The target is phytanoyl-CoA dioxygenase from Actinomycetes.

Target sequence: MATVTFLDETVSGERRDGLALAGLPDALTARELIRLRVREEVARHNAAPYGRFAGLVQPEEPQPGWLRRLDWERQADIAERAFLRNGFFMLAGDRQIEELDELVDLTGDPELVFIKLVPLVGG

Starting binder sequence: QSYWILMKRQMIEALEEYIKEKKSGGFDPHIAERLLKLAKSFLKKHPDDKELKEMLKKAEEAAKQ

Here is the predicted structure of the unmutated complex.
Amino acid sequence: MATVTFLDETVSGERRDGLALAGLPDALTARELIRLRVREEVARHNAAPYGRFAGLVQPEEPQPGWLRRLDWERQADIAERAFLRNGFFMLAGDRQIEELDELVDLTGDPELVFIKLVPLVGG
Amino acid sequence: QSYWILMKRQMIEALEEYIKEKKSGGFDPHIAERLLKLAKSFLKKHPDDKELKEMLKKAEEAAKQ
């Protein structure tokens, strides 16, 4: 069983708060890791849906203020497309994970760094 | 849909900032190495973009100094 810590950074190395998931297998594909991260972020958002979604990628459509609940599978699909277009980069240590179906070794309880190139929501 | 234009602009700005800061000694070498790797990966998906090729080449030359 492994724990992964998802960390966000800017291109200049400024770090932000992370998200940890425990109880994972010793390896998962990048696709699976992205989807698991998004599912957790959406679940947290939907539990207290005030303000802008703070997850990996923004929803494709603006939501009215009172209808802020998100569908995690839809958000995960958006995240996969963003990954394929270099909307964010995903790193394990110094190695960039470049393919959705690439297996990532989790036996070391790694930190996975996500670097967002383009914010999807202005302001 | 101009996701490419936005992403390219952000990458170019990051490379320009690196070149500027490298000359003044203000850029963390570990972050610089990572930036250049990411820029190469970014260009690989858009191999015919001349502006990106030129900017990456300039940043790589700055790194040798």

None of these binders has been made or tested, so every structure and binding outcome is a computed prediction.

Changing the binder's Met11 to Tyr likely makes it a much looser binder than the starting design. Met11, in the first helix, rests against the target's Phe89 and Leu117, and with tyrosine there the complex cannot be modelled reliably. This greasy patch probably suits a flexible methionine better than a rigid ring with a polar tip. Met11 stays.

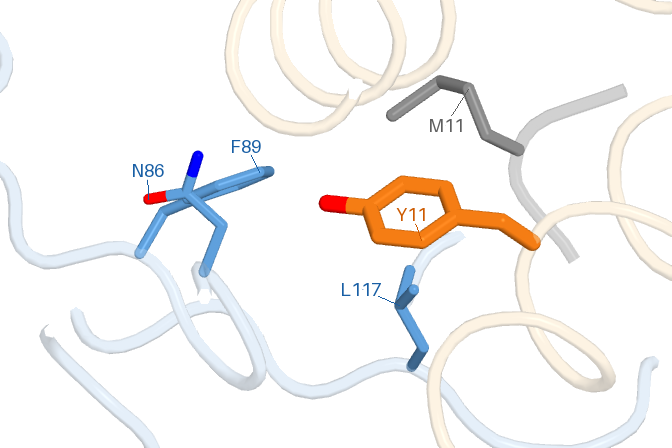
Met11 to Tyr beside the target's Asn86, Phe89 and Leu117, with the old side chain in gray, the new one in orange and target residues in blue. Dashes in these pictures mark polar contacts in a single prediction; the text follows the consensus of the predictions, so the two can differ.

Binding after the paired substitutions Gln10 to Leu and Ser41 to Lys is predicted to be far weaker. Gln10, in the first helix, lies against the target's Leu117, while Ser41, in the second, hydrogen-bonds to the target's Gln96 and Glu98. The variant has no dependable placement on the target. Either substitution could be responsible, and neither is kept.

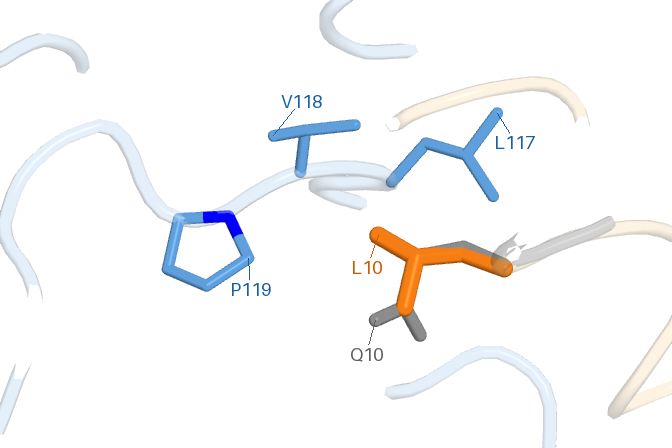
Gln10 to Leu, laid onto the earlier design's pose, near the target's Leu117, Val118 and Pro119.

Introduced into this binder, Arg34 to Tyr is a large predicted setback. From the second helix, Arg34 forms a salt bridge with the target's Glu9, hydrogen-bonds to the backbone of Thr10 and lies along Leu91 and Ile115. The variant yields no trustworthy complex, plausibly because tyrosine lacks arginine's positive charge and flexible reach. Arg34 remains.

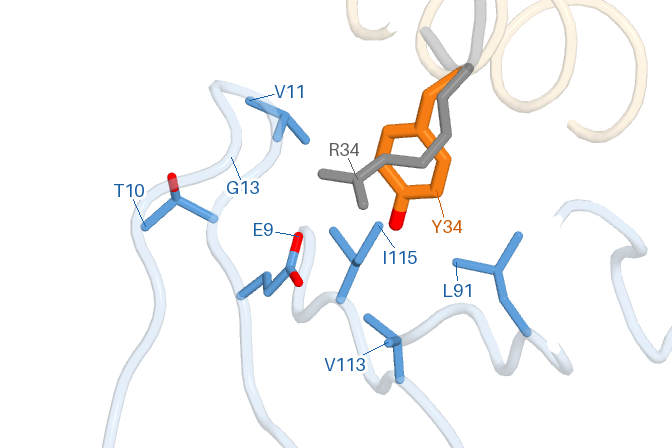
Arg34 to Tyr, laid onto the earlier design's pose, with the target's Glu9, Thr10, Leu91 and Ile115.

Modelling Ile31 to Tyr suggests much poorer binding to the target. Ile31, in the second helix, sits against a target loop at Ser12 and Gly13. Such small residues let a side chain come close to the backbone, where a long aromatic ring may not fit. The variant's position on the target is uncertain, and isoleucine is retained.

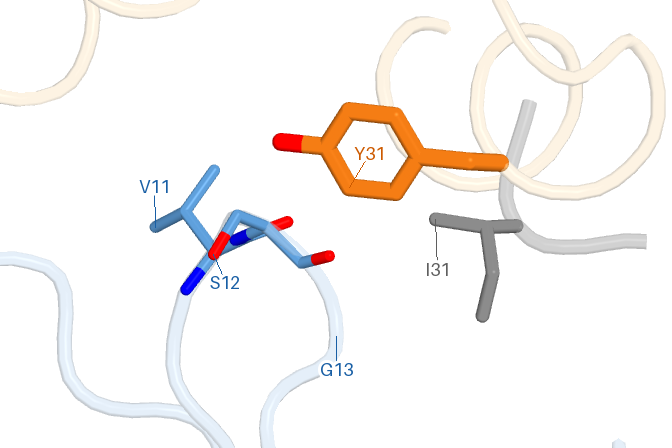
Ile31 to Tyr next to the target's Val11, Ser12 and Gly13.

Lys44 to His likely loosens binding considerably. Lys44, late in the second helix, makes a salt bridge with the target's Glu98. Histidine is shorter and mostly uncharged at neutral pH, so it would be a poor partner for that glutamate. No reliable binding arrangement emerges, and the starting design is still the best design so far.

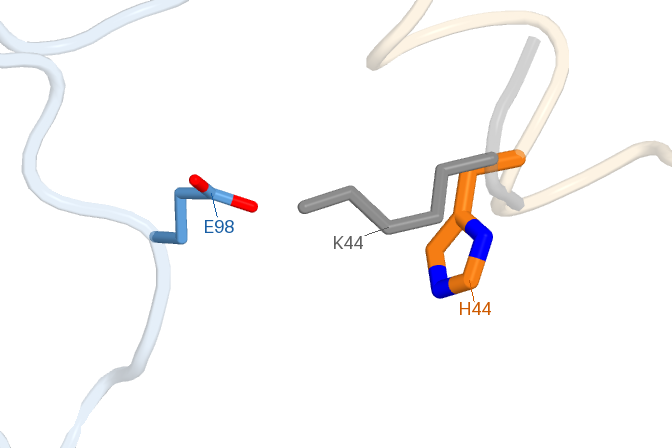
Lys44 to His opposite the target's Glu98.

Binding after His30 to Tyr together with Phe42 to Leu, both in the second helix, is predicted to be stronger. His30 has no lasting contact with the target, whereas Tyr30 hydrogen-bonds to its Asp94. Phe42 touches the target's Asn86, Phe89 and Leu117, and the smaller leucine keeps only Leu117. The backbone of the binder's Ser41 gains a hydrogen bond to Asn86, while its Lys45 loses one to that residue and its Leu38 leaves the target's Gln96. Tyrosine's extra reach may help, but the effects of the two substitutions cannot be separated here. Both are carried forward.

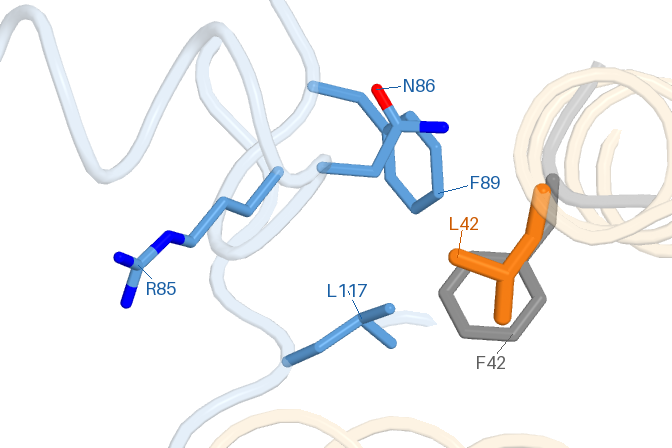
Phe42 to Leu among the target's Arg85, Asn86, Phe89 and Leu117.

Introduced into this new best design, Tyr3 to Asp is predicted to be roughly neutral for binding. Near the start of the first helix, Tyr3 lies against the target's Arg85, Gly87 and Val118, while aspartate only grazes Val118 and Val121. The ring's contacts seem to add little in this arrangement. With no clear gain, Tyr3 stays.

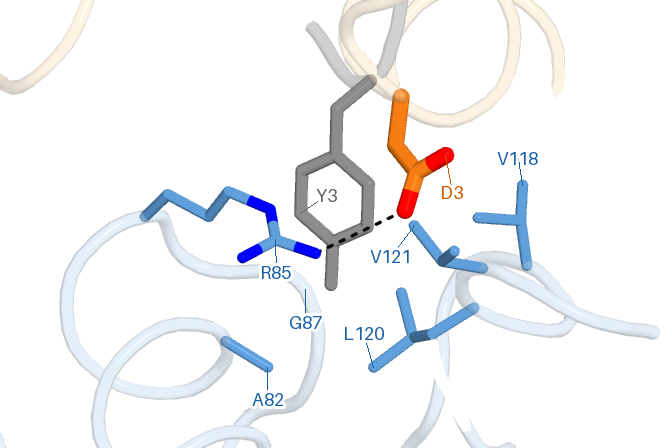
Tyr3 to Asp near the target's Arg85, Gly87, Val118 and Val121.

Modelling Trp4 to Ser suggests better binding to the target. Trp4, in the first helix, makes no persistent contact, but with serine the binder shifts and the backbone at this position hydrogen-bonds to the backbone of the target's Arg85. Along the same helix, Leu6 meets the target's Leu117, Met7 meets Phe89, and Gln10 hydrogen-bonds to the backbone of Val118. In exchange, the binder's Tyr3 pulls back from Arg85, its Arg34 leaves Ile115, and its Ser41 loses the backbone bond to Asn86. Since the new bond at position 4 does not use the serine hydroxyl, the benefit may come from removing bulk and letting the helix resettle. Ser4 joins Tyr30 and Leu42 in the best design so far.

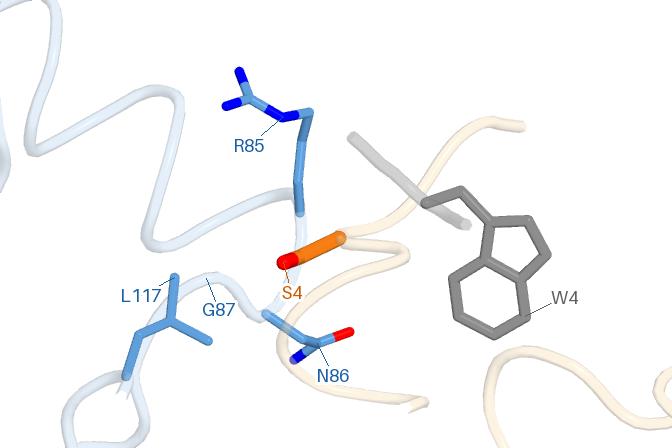
Trp4 to Ser beside the target's Arg85, Asn86, Gly87 and Leu117.

Leu38 to Lys likely makes a far looser binder than the best design so far. In the middle of the second helix, Leu38 nestles against the target's Phe89, Gln96 and Ile115. Lysine would bring a charge into this largely nonpolar site, which may be why the variant cannot be placed with any certainty. Leu38 is kept.

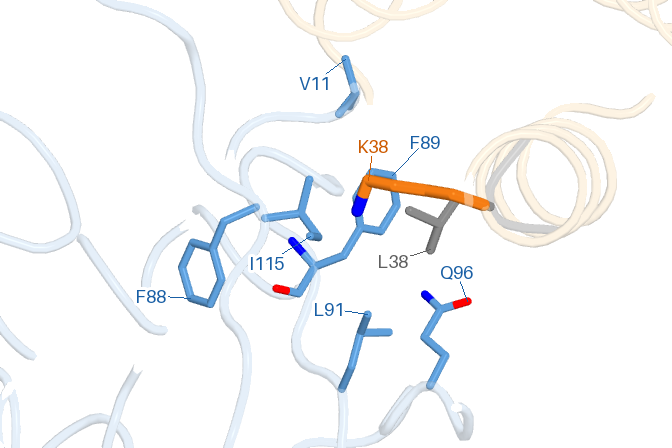
Leu38 to Lys, laid onto the earlier design's pose, with the target's Phe89, Leu91, Gln96 and Ile115.

Binding after Tyr18 to Phe is computed to be much weaker. Neither side chain at this first-helix position keeps in touch with the target, yet the binder's Ser4 loses its backbone bond to the target's Arg85 and its Leu38 loses contact with Ile115. The contacts do not explain how removing a hydroxyl causes this, although an effect on the binder's own fold is possible. Tyr18 remains.

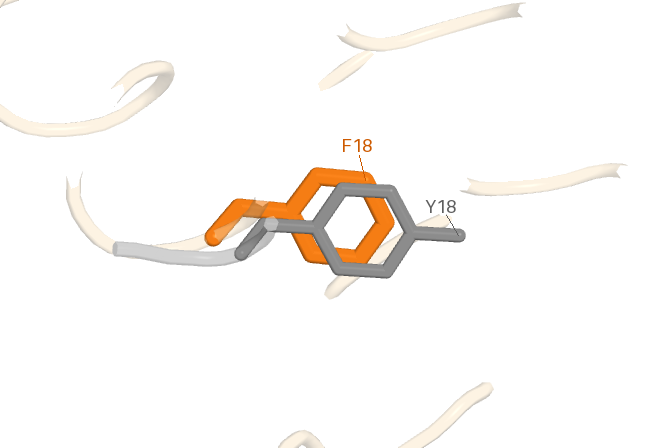
Tyr18 to Phe, with no target residue close enough to be drawn.

Introduced into this binder, Tyr3 to Met is a major setback for predicted binding. Tyr3 now only brushes the target's Arg85 and Asn86, and methionine brushes Arg85 alone. Farther away, the binder's Gln10 loses its hydrogen bond to the target's Val118 backbone, and its Leu38 parts from Ile115. The local difference is too small to explain the drop, which may reflect how the whole binder sits. Tyrosine is retained.

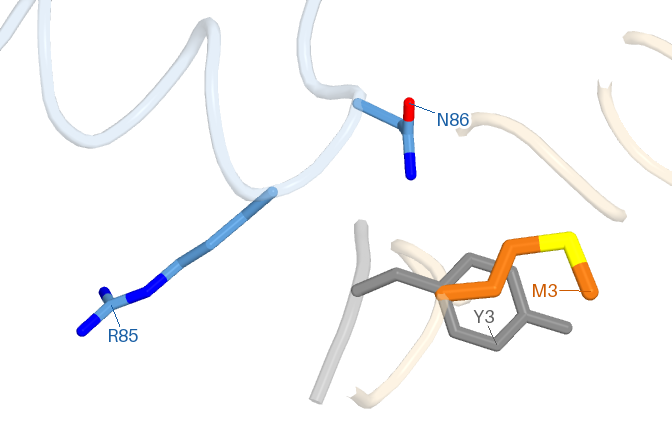
Tyr3 to Met near the target's Arg85 and Asn86.

Modelling Arg34 to Thr suggests far poorer binding. Arg34 still pairs with the target's Glu9, hydrogen-bonds to the Thr10 backbone and touches Leu91. Threonine is short and neutral, and the variant has no convincing bound position. As with tyrosine, the missing charge and reach are a reasonable explanation, and arginine stays.

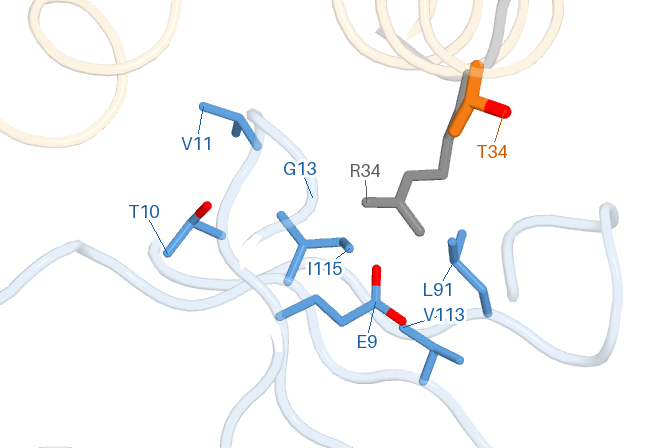
Arg34 to Thr, laid onto the earlier design's pose, with the target's Glu9, Thr10 and Leu91.

Tyr30 to Lys likely makes the binder much looser. In the best design so far, Tyr30 only skims the target's Gly93, and lysine finds no lasting partner, even with the target's acidic Asp94 in the same loop. Losing so light a contact does not account for the size of the effect, but an added positive charge appears to be no replacement for the tyrosine. Tyr30 is kept.

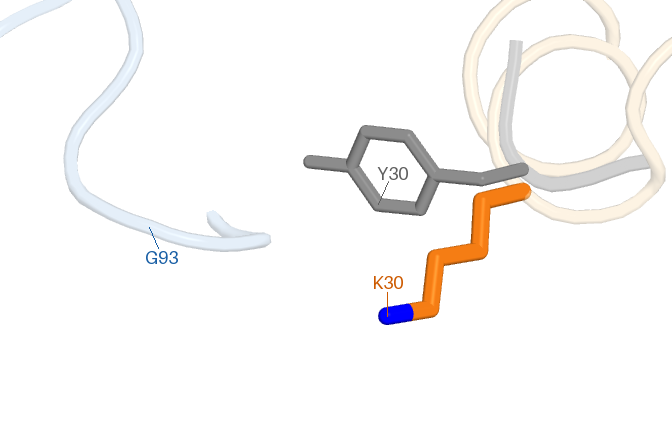
Tyr30 to Lys near the target's Gly93.

Binding after Tyr3 to Asp, this time with Ser4 beside it, is predicted to be far weaker. Aspartate replaces tyrosine's glancing contacts with a salt bridge to the target's Arg85. The binder's Arg34 also regains Ile115, and its Lys37 and Lys45 hydrogen-bond to the target's Asp94 backbone and Asn86, respectively. However, the bond from the binder's Ser4 to Arg85 disappears, as does the contact of its Leu38 with Ile115. New polar contacts thus do not guarantee a better prediction, and a substitution that is neutral beside Trp4 can be costly beside Ser4, perhaps because the binder has shifted. Tyr3 stays.

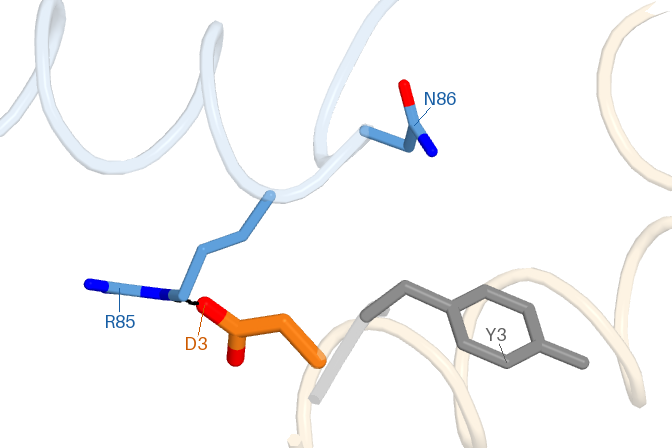
Tyr3 to Asp facing the target's Arg85 and Asn86.

Introduced into this binder, Leu42 to Phe, which restores the starting residue, is a predicted improvement. Leu42 by now touches only the target's Asn86, while the larger ring also reaches Phe89. The binder's Tyr3 settles against the target's Val57 and Ala82 and hydrogen-bonds to the backbone of Gln58. These gains apparently outweigh the loss of the Ser4 backbone bond to Arg85 and of the Leu38 contact with Gln96. The result also hints that the earlier paired gain came from Tyr30, though that substitution is never tested alone on the starting design. Phe42 is carried forward with Ser4 and Tyr30.

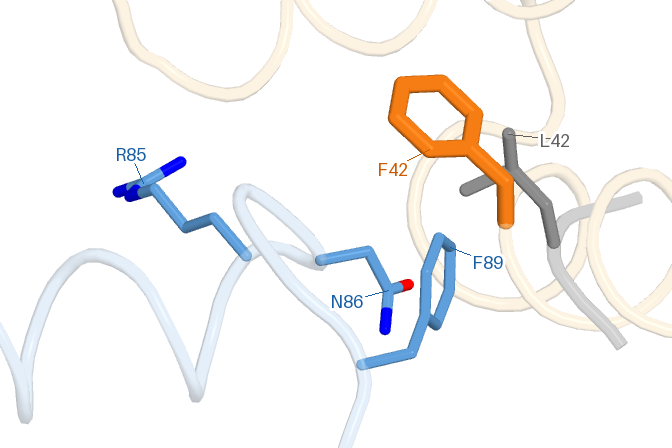
Leu42 to Phe beside the target's Arg85, Asn86 and Phe89.

Modelling Arg34 to His suggests much poorer binding to the target. In the updated design, Arg34 keeps its salt bridge to the target's Glu9 and its contact with Leu91. Histidine can be protonated, but it is usually neutral and reaches less far, and the modelled complex becomes unreliable. Arg34 is retained.

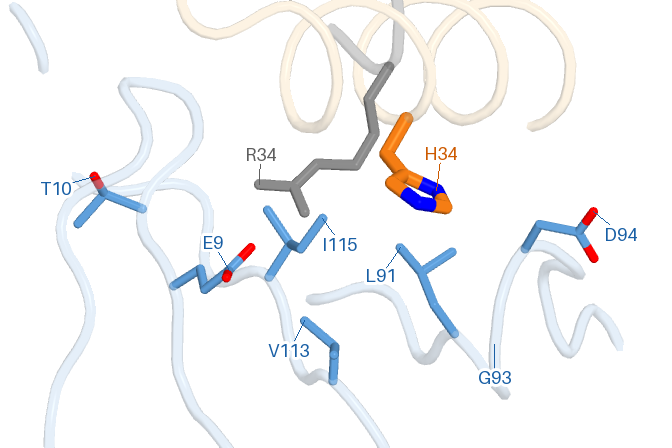
Arg34 to His near the target's Glu9, Thr10, Leu91 and Ile115.

Arg34 to Asn likely makes a far looser binder as well. Asparagine can donate hydrogen bonds, but it cannot form the salt bridge to the target's Glu9 and offers little nonpolar surface to Leu91. Again no dependable complex results. Tyrosine, threonine, histidine and asparagine all lack a long, positively charged side chain, which is probably what this site needs. Arginine remains.

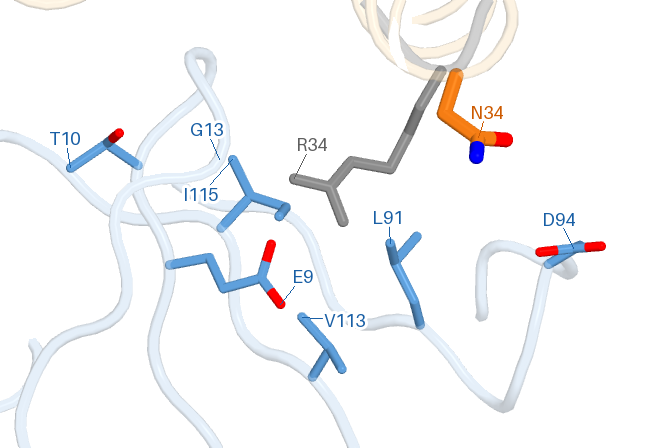
Arg34 to Asn, laid onto the earlier design's pose, with the target's Glu9, Thr10, Leu91 and Ile115.

Binding after Leu36 to Phe is predicted to be about the same. Neither leucine nor phenylalanine at this second-helix position has a sustained contact with the target, so the ring presumably has nothing to add to the interface. Leu36 stays.

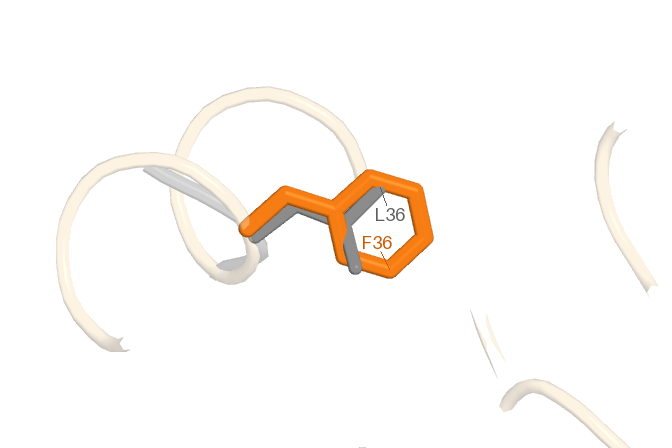
Leu36 to Phe, with no target residue near enough to be drawn.

The best design overall carries Trp4 to Ser and His30 to Tyr, with Phe42 restored. It is predicted to bind far better than the starting design, and its interface is modelled with confidence.

Final binder sequence: QSYSILMKRQMIEALEEYIKEKKSGGFDPYIAERLLKLAKSFLKKHPDDKELKEMLKKAEEAAKQ

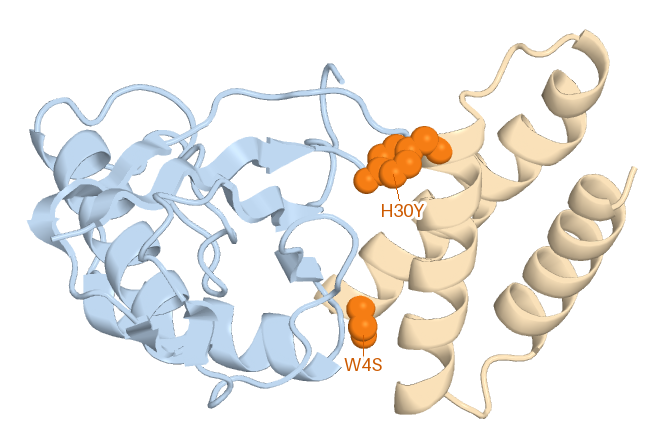
The whole final complex, with the target in pale blue, the binder in pale orange and the side chains that differ from the start as orange spheres.

Against this target, the predictions favor a nonpolar center around its Phe89, Ile115 and Leu117, covered by the binder's Leu6, Met7, Met11, Leu38 and Phe42. Flexible methionine is preferred to tyrosine at position 11, leucine to lysine at 38, and phenylalanine to leucine at 42. At position 31, isoleucine suits the target's Ser12 and Gly13 loop better than a large ring.

Around that center, the predictions favor long, positively charged side chains facing acidic ones: the binder's Arg34 opposite the target's Glu9, and its Lys44 opposite Glu98. Tyrosine is preferred at position 30, where it finally hydrogen-bonds to the target's Asp94. The binder's Gln10 and Ser41, which hydrogen-bond to the target's Val118 backbone and Gln96, are worth keeping, although they are only tested together. At the start of the first helix, a small serine at position 4 beside the target's Arg85 works best with tyrosine at position 3, which reaches Val57, Gln58 and Ala82.

The changes to avoid, on these predictions, are added bulk at closely fitted positions, charge in the nonpolar center, and neutral replacements for the salt-bridging residues. Positions away from the interface also need care, since binder position 36 tolerates phenylalanine while position 18 does not.